Engineer: The surface to be covered is a largely helical face of an HTH tetR-type domain-containing protein, with hydrophobic patches among charged side chains.

The target sequence is: MAEATRRRRDPEARRREIAAAAAELIVEVGADALTHRLVASRACVPLGSTTQYYDTLDDLRTAAFGVLADEVDARLDGIRRIVAERGASPAVLAGLIADGLDDARTVQADRAVVTAAVHDPRLRELARHLSEQLVAMLEPSYGVDRATAAMIFIDGVMWSAQIRDVTLDRPFIETVLTRILGMPETDTNPGRIVASSAP

The starting binder, an 83-residue helical minibinder, is: PTRAEVLRLIRAYRRRLRRAARFARALHRGGAPEREAARLIAESAAAHLMLLTAAARPVLDGDIDRQLRRLRRRLRRLRREVS

Predicted complex (target, then binder):
């Protein structure tokens, strides 16, 4: 019976479990509240295991931030696939946003990253990376001004869910994105000829 | 954060606020959903300025303080316009 849970020969799995537990805790209570004891409790491992794999608390935070960065990259890849397959119409974008709002883990993780980015340059860079990649996905279709405005609106939608506990519905999000993404570009380039595809 | 990083963040926020204001004003002239969206855009800009101000605290000086005060004034004007 005791041998059914034995994992002595898989230290990489143990290391990953500890890092994942630390990432969950950072999302829930912030990086400053992280301790080896809290992580050991969350991961259901002895305290000695956390210090065995991660000598310092900063080593543990670094590993946890790596987990969070991988989660952001995976989410961006998923969004890219949908946009590549279905396009970046307001309807498609509103659906992606609404799906994200239904995932409380995603909403809380995004809030934790933004909050911690005030004090942690690694999380600040992660938050910037996410924002820049989302704008870059929209920019070919809509130009930088409209893509940035859409992203500002989307940030407000996420803020409403995270802080105000108000989840805006999909029809509202689609209506507003349709207006923003249909607005004319700025006059800074009024005579600019959009390059047509070469024959 | 370093002083140079904070100055970069201030420049990026200034551009973001200019774009936000342009689109929020255009939306505000529309119907009820557009007016609500304009207010939401202004609230998002306010939240980001709070985070920028907190990030600037360790390297705050007279120049950074003046730039942040100017951005707060622009944001207050926008919020009144779309309220």
């Amino acid at each position: 019976m005791a041998e059914a849970t034995r994992r002595r020969r898989d230290p990489e799995a143990r290391r990953r479990e500890i890092a994942a537990a630390a990432a969950e805790l950072i999302v829930e209570v912030g990086a400053d509240a992280l301790t080896h004891r809290l992580v050991a409790s969350r991961a259901c491992v002895p305290l000695g295991s956390t210090t065995q794999y991660y000598d310092t608390l900063d080593d543990l935070r670094t590993a946890a931030f790596g987990v969070l960065a991988d989660e952001v990259d995976a989410r961006l890849d998923g969004i890219r696939r949908i946009v590549a397959e279905r396009g970046a119409s307001p309807a498609v974008l509103a659906g992606l946003i609404a799906d994200g709002l239904d995932d409380a883990r995603t909403v809380q993780a995004d809030r934790a990253v933004v909050t911690a980015a005030v004090h942690d340059p690694r999380l600040r860079e992660l938050a910037r990376h996410l924002s820049e990649q989302l704008v870059a996905m929209l920019e070919p279709s809509y130009g930088v001004d409209r893509a940035t405005a859409a992203m500002i609106f989307i940030d407000g939608v996420m803020w409403s869910a995270q802080i105000r506990d108000v989840t805006l519905d999909r029809p509202f999000i689609e209506t507003v994105l349709t207006r923003i993404l249909g607005m004319p570009e700025t006059d800074t380039n009024p005579g600019r000829i959009v390059a047509s595809s070469a024959p | 954060p370093t002083r140079a990083e904070v100055l970069r963040l201030i420049r990026a926020y200034r551009r973001r606020l200019r774009r936000a204001a342009r689109f929020a004003r255009a939306l505000h002239r529309g119907g009820a959903p557009e007016r609500e969206a304009a207010r939401l855009i202004a609230e998002s800009a306010a939240a980001h300025l709070m985070l920028l101000t907190a990030a600037a605290r360790p390297v705050l000086d007279g120049d950074i303080d003046r730039q942040l005060r100017r951005l707060r004034r622009r944001l207050r004007r926008l919020r009144r316009e779309v309220s």

Analyst: Every structure and effect discussed here is a model's prediction, plausible but not measured. Each trial mutates the parent sequence, meaning the best binder so far, and is compared with it.

Engineer: Binder Leu27 rests against target Ile180 and Met183, while binder Ala54 grazes target Val118. Assess whether Leu27→Tyr/Ala54→Glu is likely to gain or lose affinity.

Analyst: Likely to lose a great deal. No reliable binding arrangement emerges. Tyrosine may crowd one hydrophobic patch, or glutamate may bring charge too near another.

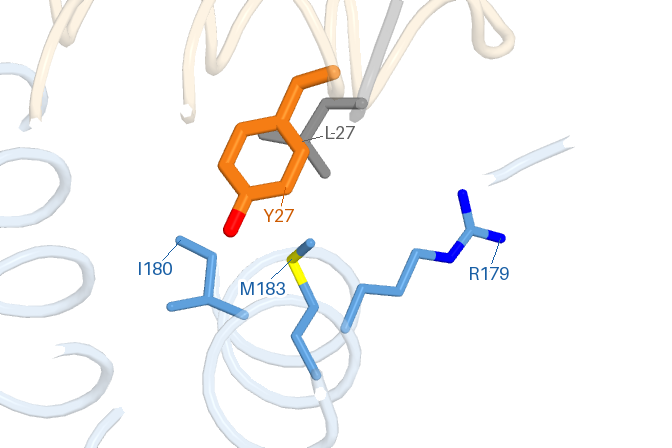
Leu27→Tyr, with the old side chain gray, the new one orange, and target Arg179, Ile180 and Met183 blue. Here and below, any dashes link polar atoms that lie close in one sampled model; the text goes by what most predictions agree on, which may be fewer bonds.

Engineer: After Ala54→Phe alone, at that same light contact with target Val118, how well does the binder bind?

Analyst: Probably less well than before. The ring packs against Val118, but the binder shifts, suggesting that the extra bulk fits only at a cost.

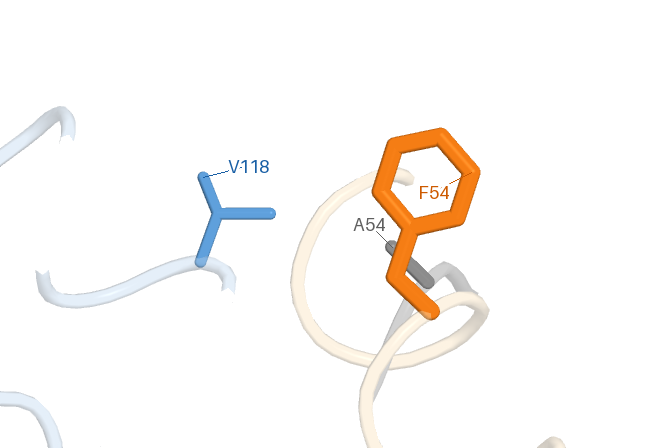
Ala54→Phe beside target Val118.

Engineer: Binder Leu9 brushes target Arg124 and Arg128, and binder Glu43 forms a salt bridge with target Arg164. I'm worried Leu9→Gln/Glu43→Gln might wreck binding. Should I be?

Analyst: No, it is predicted to enhance binding greatly, and both mutations enter the parent sequence. Gln9 only skims target Arg128, as Gln43 does target Arg164. Glutamine may suit the arginine neighbors better than leucine, but these sparse contacts don't explain the gain, and neither mutation can be credited alone.

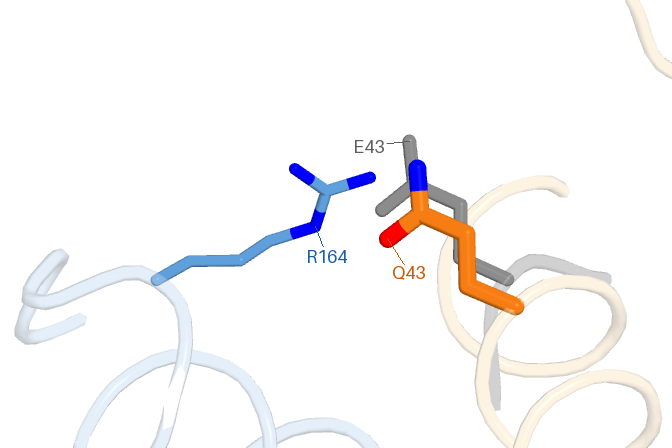
Glu43→Gln beside target Arg164.

Engineer: Arg16, in the binder's first helix, lies against target Ile152. Could you tell me how binding shifts, if at all, with Arg16→Asn?

Analyst: It shifts upward in the prediction, so the mutation is kept. Asn16 makes only slight contact with target Thr148 and Ile152. A short, neutral side chain may be easier to accommodate beside isoleucine than a long, charged one.

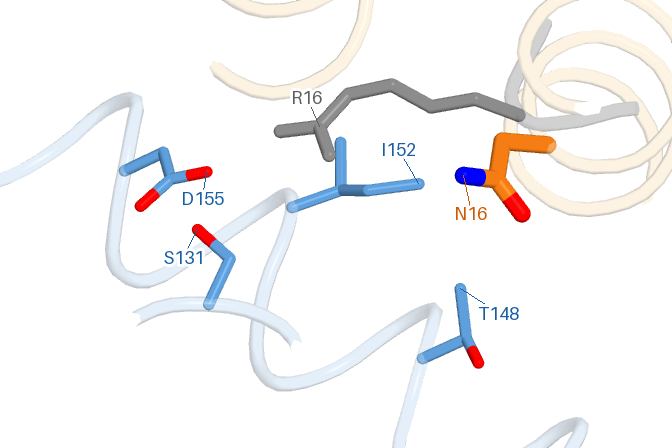
Arg16→Asn with target Ser131, Thr148, Ile152 and Asp155.

Engineer: Binder Gly31 sits in a loop without lasting target contact, and binder Pro33 meets target Phe172 and Thr175. What's the likely effect of Gly31→Asp/Pro33→Asp?

Analyst: Likely no real change, so the parent sequence stays. Asp31 remains free, Asp33 keeps the Phe172 contact, and binder Arg19 gains packing against target Val144 and Asp145. These positions may be exposed enough to tolerate charge.

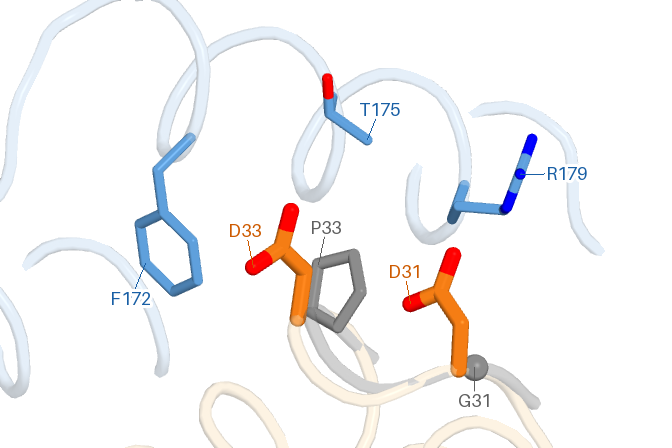
Gly31→Asp/Pro33→Asp with target Phe172, Thr175 and Arg179.

Engineer: Binder Phe23 nestles among target Asp145, Arg146, Ala149, Ile180 and Met183, while binder Ala55 touches target Arg124. If Phe23→Met/Ala55→Ser were made, would binding suffer?

Analyst: No, it is expected to hold steady, though the pair isn't adopted. Met23 retains the three hydrophobic partners, which may be the ring's main job, and Ser55 hydrogen-bonds to target Arg124. Binder Arg19 and Ala54 also pick up contacts.

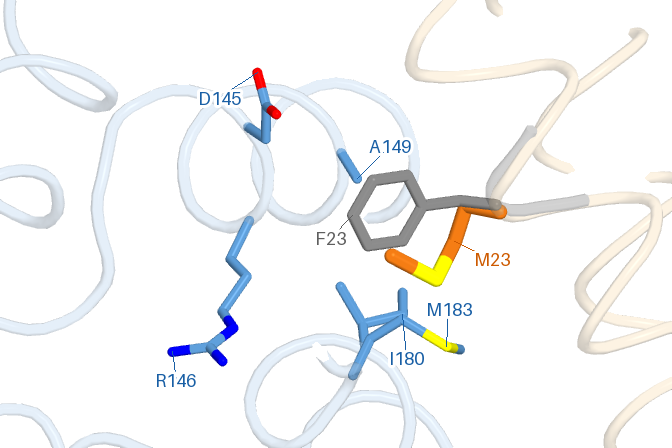
Phe23→Met among target Asp145, Arg146, Ala149, Ile180 and Met183.

Engineer: Binder Glu34 forms a salt bridge with target Arg179, and binder Leu51 contacts target Ala117, Val118 and Arg124. Assess whether Glu34→Arg/Leu51→Phe is likely to gain or lose affinity.

Analyst: Likely to lose heavily. Both keep their neighbors, but the salt bridge disappears and the binder moves. Its Ile41 leaves target Ile152, and its Gln43 loses a hydrogen bond made to target Arg164 in the parent sequence. Repulsion between arginines, the larger ring, or both could be responsible.

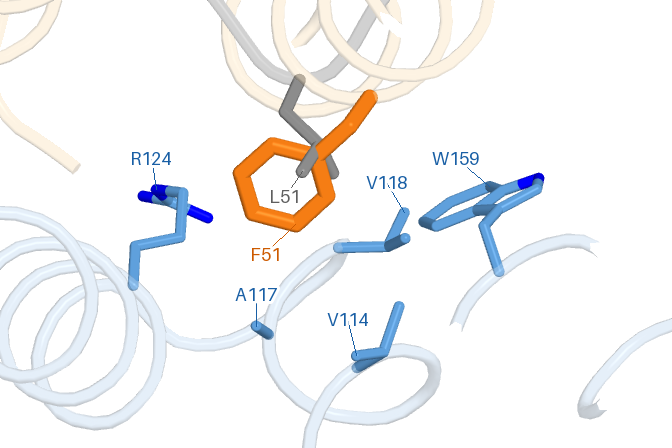
Leu51→Phe with target Ala117, Val118 and Arg124.

Engineer: Leu40, in the binder's second helix, leans on target Leu168 and Phe172, and binder Phe23 occupies its patch around target Ala149. After Phe23→Leu/Leu40→Phe, how well does the binder bind?

Analyst: Probably far less well than before. The binder can't be placed with confidence. Leucine might underfill one site, or phenylalanine overfill the other; this trial cannot separate them.

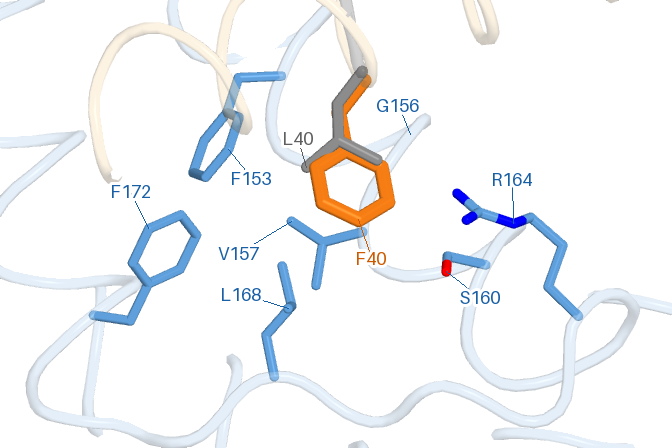
Leu40→Phe with target Phe153, Val157, Leu168 and Phe172.

Engineer: Arg22→Tyr/Leu40→Thr replaces that same leucine and an arginine paired with target Asp145. Should I worry about it wrecking binding?

Analyst: No, it is predicted to leave binding about the same, and the parent sequence stands. Tyr22 hydrogen-bonds to the backbone of target Pro184 and touches target Thr186. Thr40 settles against target Phe153, Gly156 and Val157. These contacts may offset the lost salt bridge and some packing lost by binder Ile41 and Ser44.

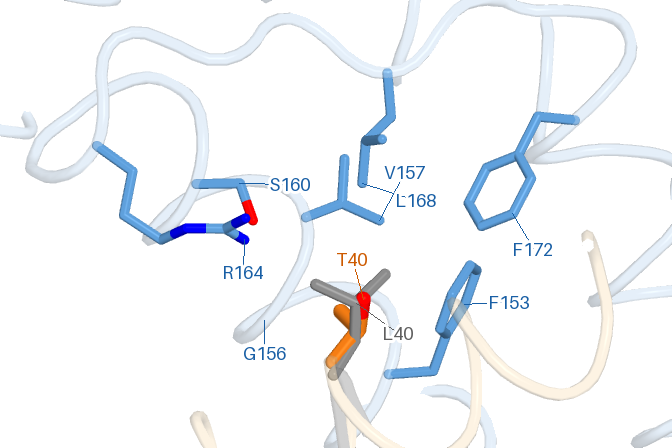
Leu40→Thr with target Phe153, Gly156, Val157, Leu168 and Phe172.

Engineer: Binder Pro33 sits on target Phe172 and Thr175, and binder Ile41 on target Ile152 and Phe153. How does binding shift, if at all, with Pro33→Trp/Ile41→Asp?

Analyst: Predicted binding shifts sharply downward, with no dependable structure for the complex. Burying aspartate against hydrophobic residues is a plausible cause, though the bulky tryptophan may contribute.

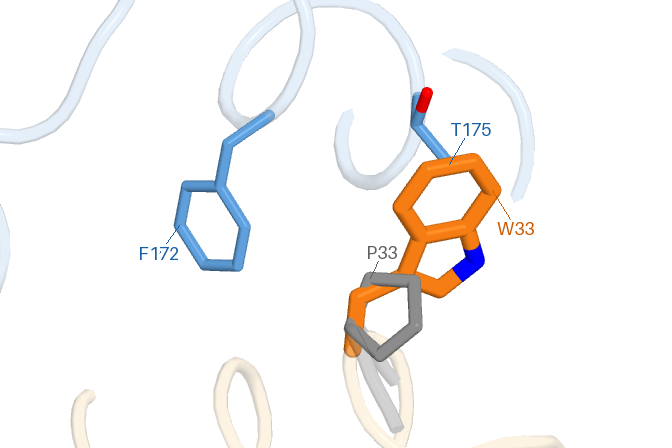
Pro33→Trp, overlaid on the parent sequence's pose, with target Phe172 and Thr175.

Engineer: Return to binder Leu40, against target Leu168 and Phe172. What's the likely effect of Leu40→Phe by itself?

Analyst: Likely a large loss in binding. Phe40 contacts target Phe153, Ser160 and Leu168, while binder Ile41 loses target Ile152. Since leucine and threonine both fit, the ring seems too big. That alone could account for the earlier loss with Phe23→Leu/Leu40→Phe.

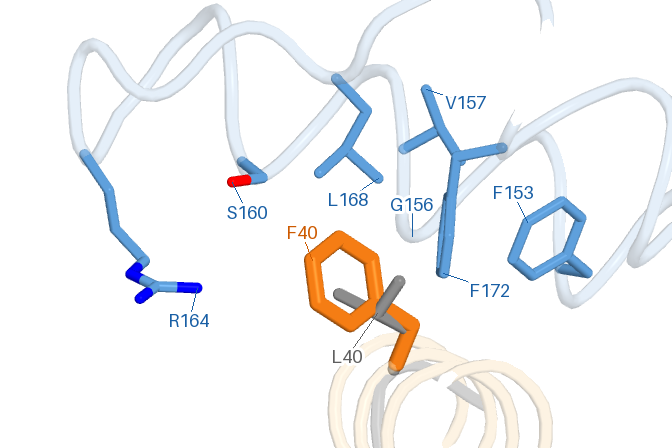
Leu40→Phe with target Phe153, Ser160, Leu168 and Phe172.

Engineer: Binder Ser44 touches target Ile152 and Asp155, hydrogen-bonding to the isoleucine's backbone. Leu71, in the binder's third helix, has no consistent target contact. If Ser44→Gly/Leu71→Glu were made, would binding suffer?

Analyst: No, modelled binding would actually improve, and both mutations join the parent sequence. Gly44 just grazes target Ile152, Asp155 and Gly156, and Glu71 stays uninvolved. Binder Leu40 gains target Phe153 and binder Arg19 gains target Val144 and Asp145, though binder Ile41 loses target Ile152. Glycine may let the helix settle differently, or glutamate may favor this arginine-rich binder's fold.

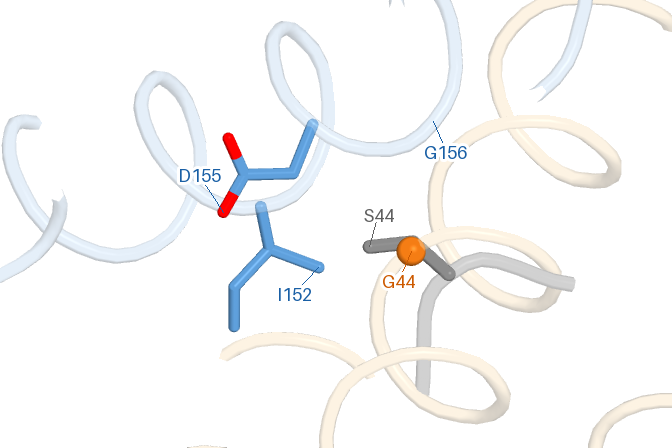
Ser44→Gly with target Ile152, Asp155 and Gly156.

Engineer: Binder Gln43 now hydrogen-bonds to target Arg164 and the backbone of target Gly156. Both it and binder Met50 lie against target Trp159. Assess whether Gln43→Glu/Met50→Arg is likely to gain or lose affinity.

Analyst: Likely neither; affinity probably holds, and the parent sequence is unchanged. Glu43 keeps the tryptophan contact and restores the salt bridge to target Arg164, while Arg50 scarcely reaches the tryptophan. The effects may cancel, or both may be small.

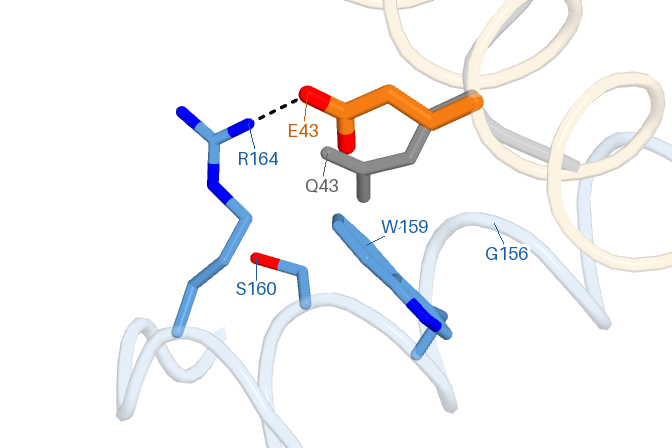
Gln43→Glu with target Gly156, Trp159, Ser160 and Arg164.

Engineer: Binder Ala26 touches target Met183, and binder Glu36 touches target Phe172. I'm worried Ala26→Met/Glu36→Leu might wreck binding. Should I be?

Analyst: No, predicted binding is about the same, and the pair isn't kept. Each new side chain meets the same partner as the old, so the added hydrophobic surface may find little more to cover.

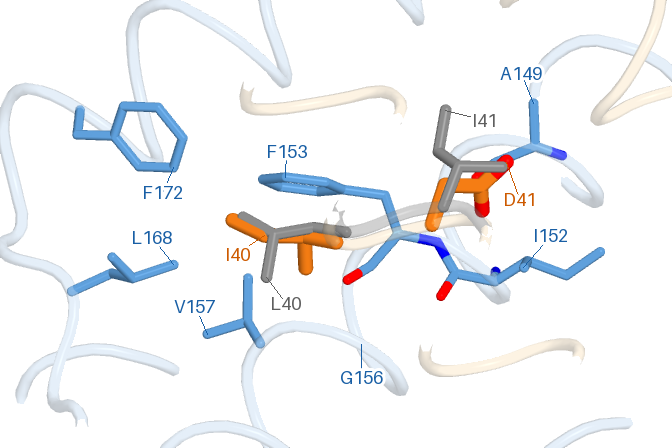
Lines of sight aside, Leu40→Ile/Ile41→Asp is overlaid on the parent sequence's pose, with target Ile152, Phe153, Val157, Leu168 and Phe172.

Engineer: One trial belongs just before that pair, on the same parent sequence. Binder Leu40 contacts target Phe153, Val157, Leu168 and Phe172, and binder Ile41 shares Phe153. After Leu40→Ile/Ile41→Asp, how well does the binder bind?

Analyst: Probably far less well than before, with no trustworthy placement. Both variants containing Asp41 fare badly, suggesting that charge is unwelcome there, although neither isolates it.

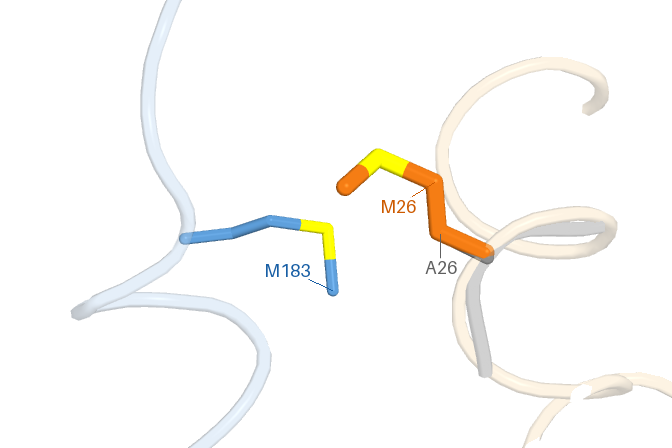
Ala26→Met beside target Met183.

Engineer: Which design ranks best overall?

Analyst: The one carrying Leu9→Gln/Arg16→Asn/Glu43→Gln/Ser44→Gly/Leu71→Glu. It is predicted to bind far better than the start, with a confidently modelled interface.

Its sequence is: PTRAEVLRQIRAYRRNLRRAARFARALHRGGAPEREAARLIAQGAAAHLMLLTAAARPVLDGDIDRQLRRERRRLRRLRREVS

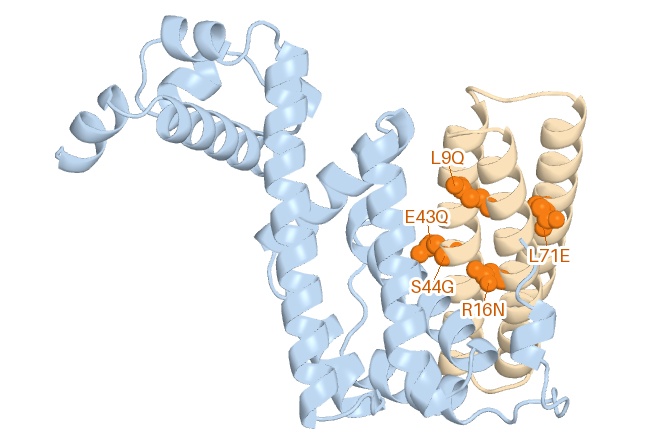
The final complex, with the target pale blue, the binder pale orange, and side chains that differ from the start as orange spheres.

Engineer: What does this target want from a binder?

Analyst: The predictions favor closely fitted hydrophobic side chains: binder Phe23 and Leu27 against target Ile180 and Met183, and binder Leu40 and Ile41 around target Phe153. Methionine at binder position 23 and threonine at 40 appear tolerable in the pairs tried.

Around that core, the favored design pairs binder Arg19 and Arg22 with target Asp145, binder Glu34 with target Arg179, and a polar residue at 43 with target Arg164. It has a short, neutral side chain at 16, plus glutamine at 9 and glycine at 44, though those two arrive only with other mutations.

The predictions argue against phenylalanine at binder positions 40 and 54. From paired mutations, and so less certainly, they also disfavor aspartate at 41, tyrosine at 27 and a positive charge facing target Arg179.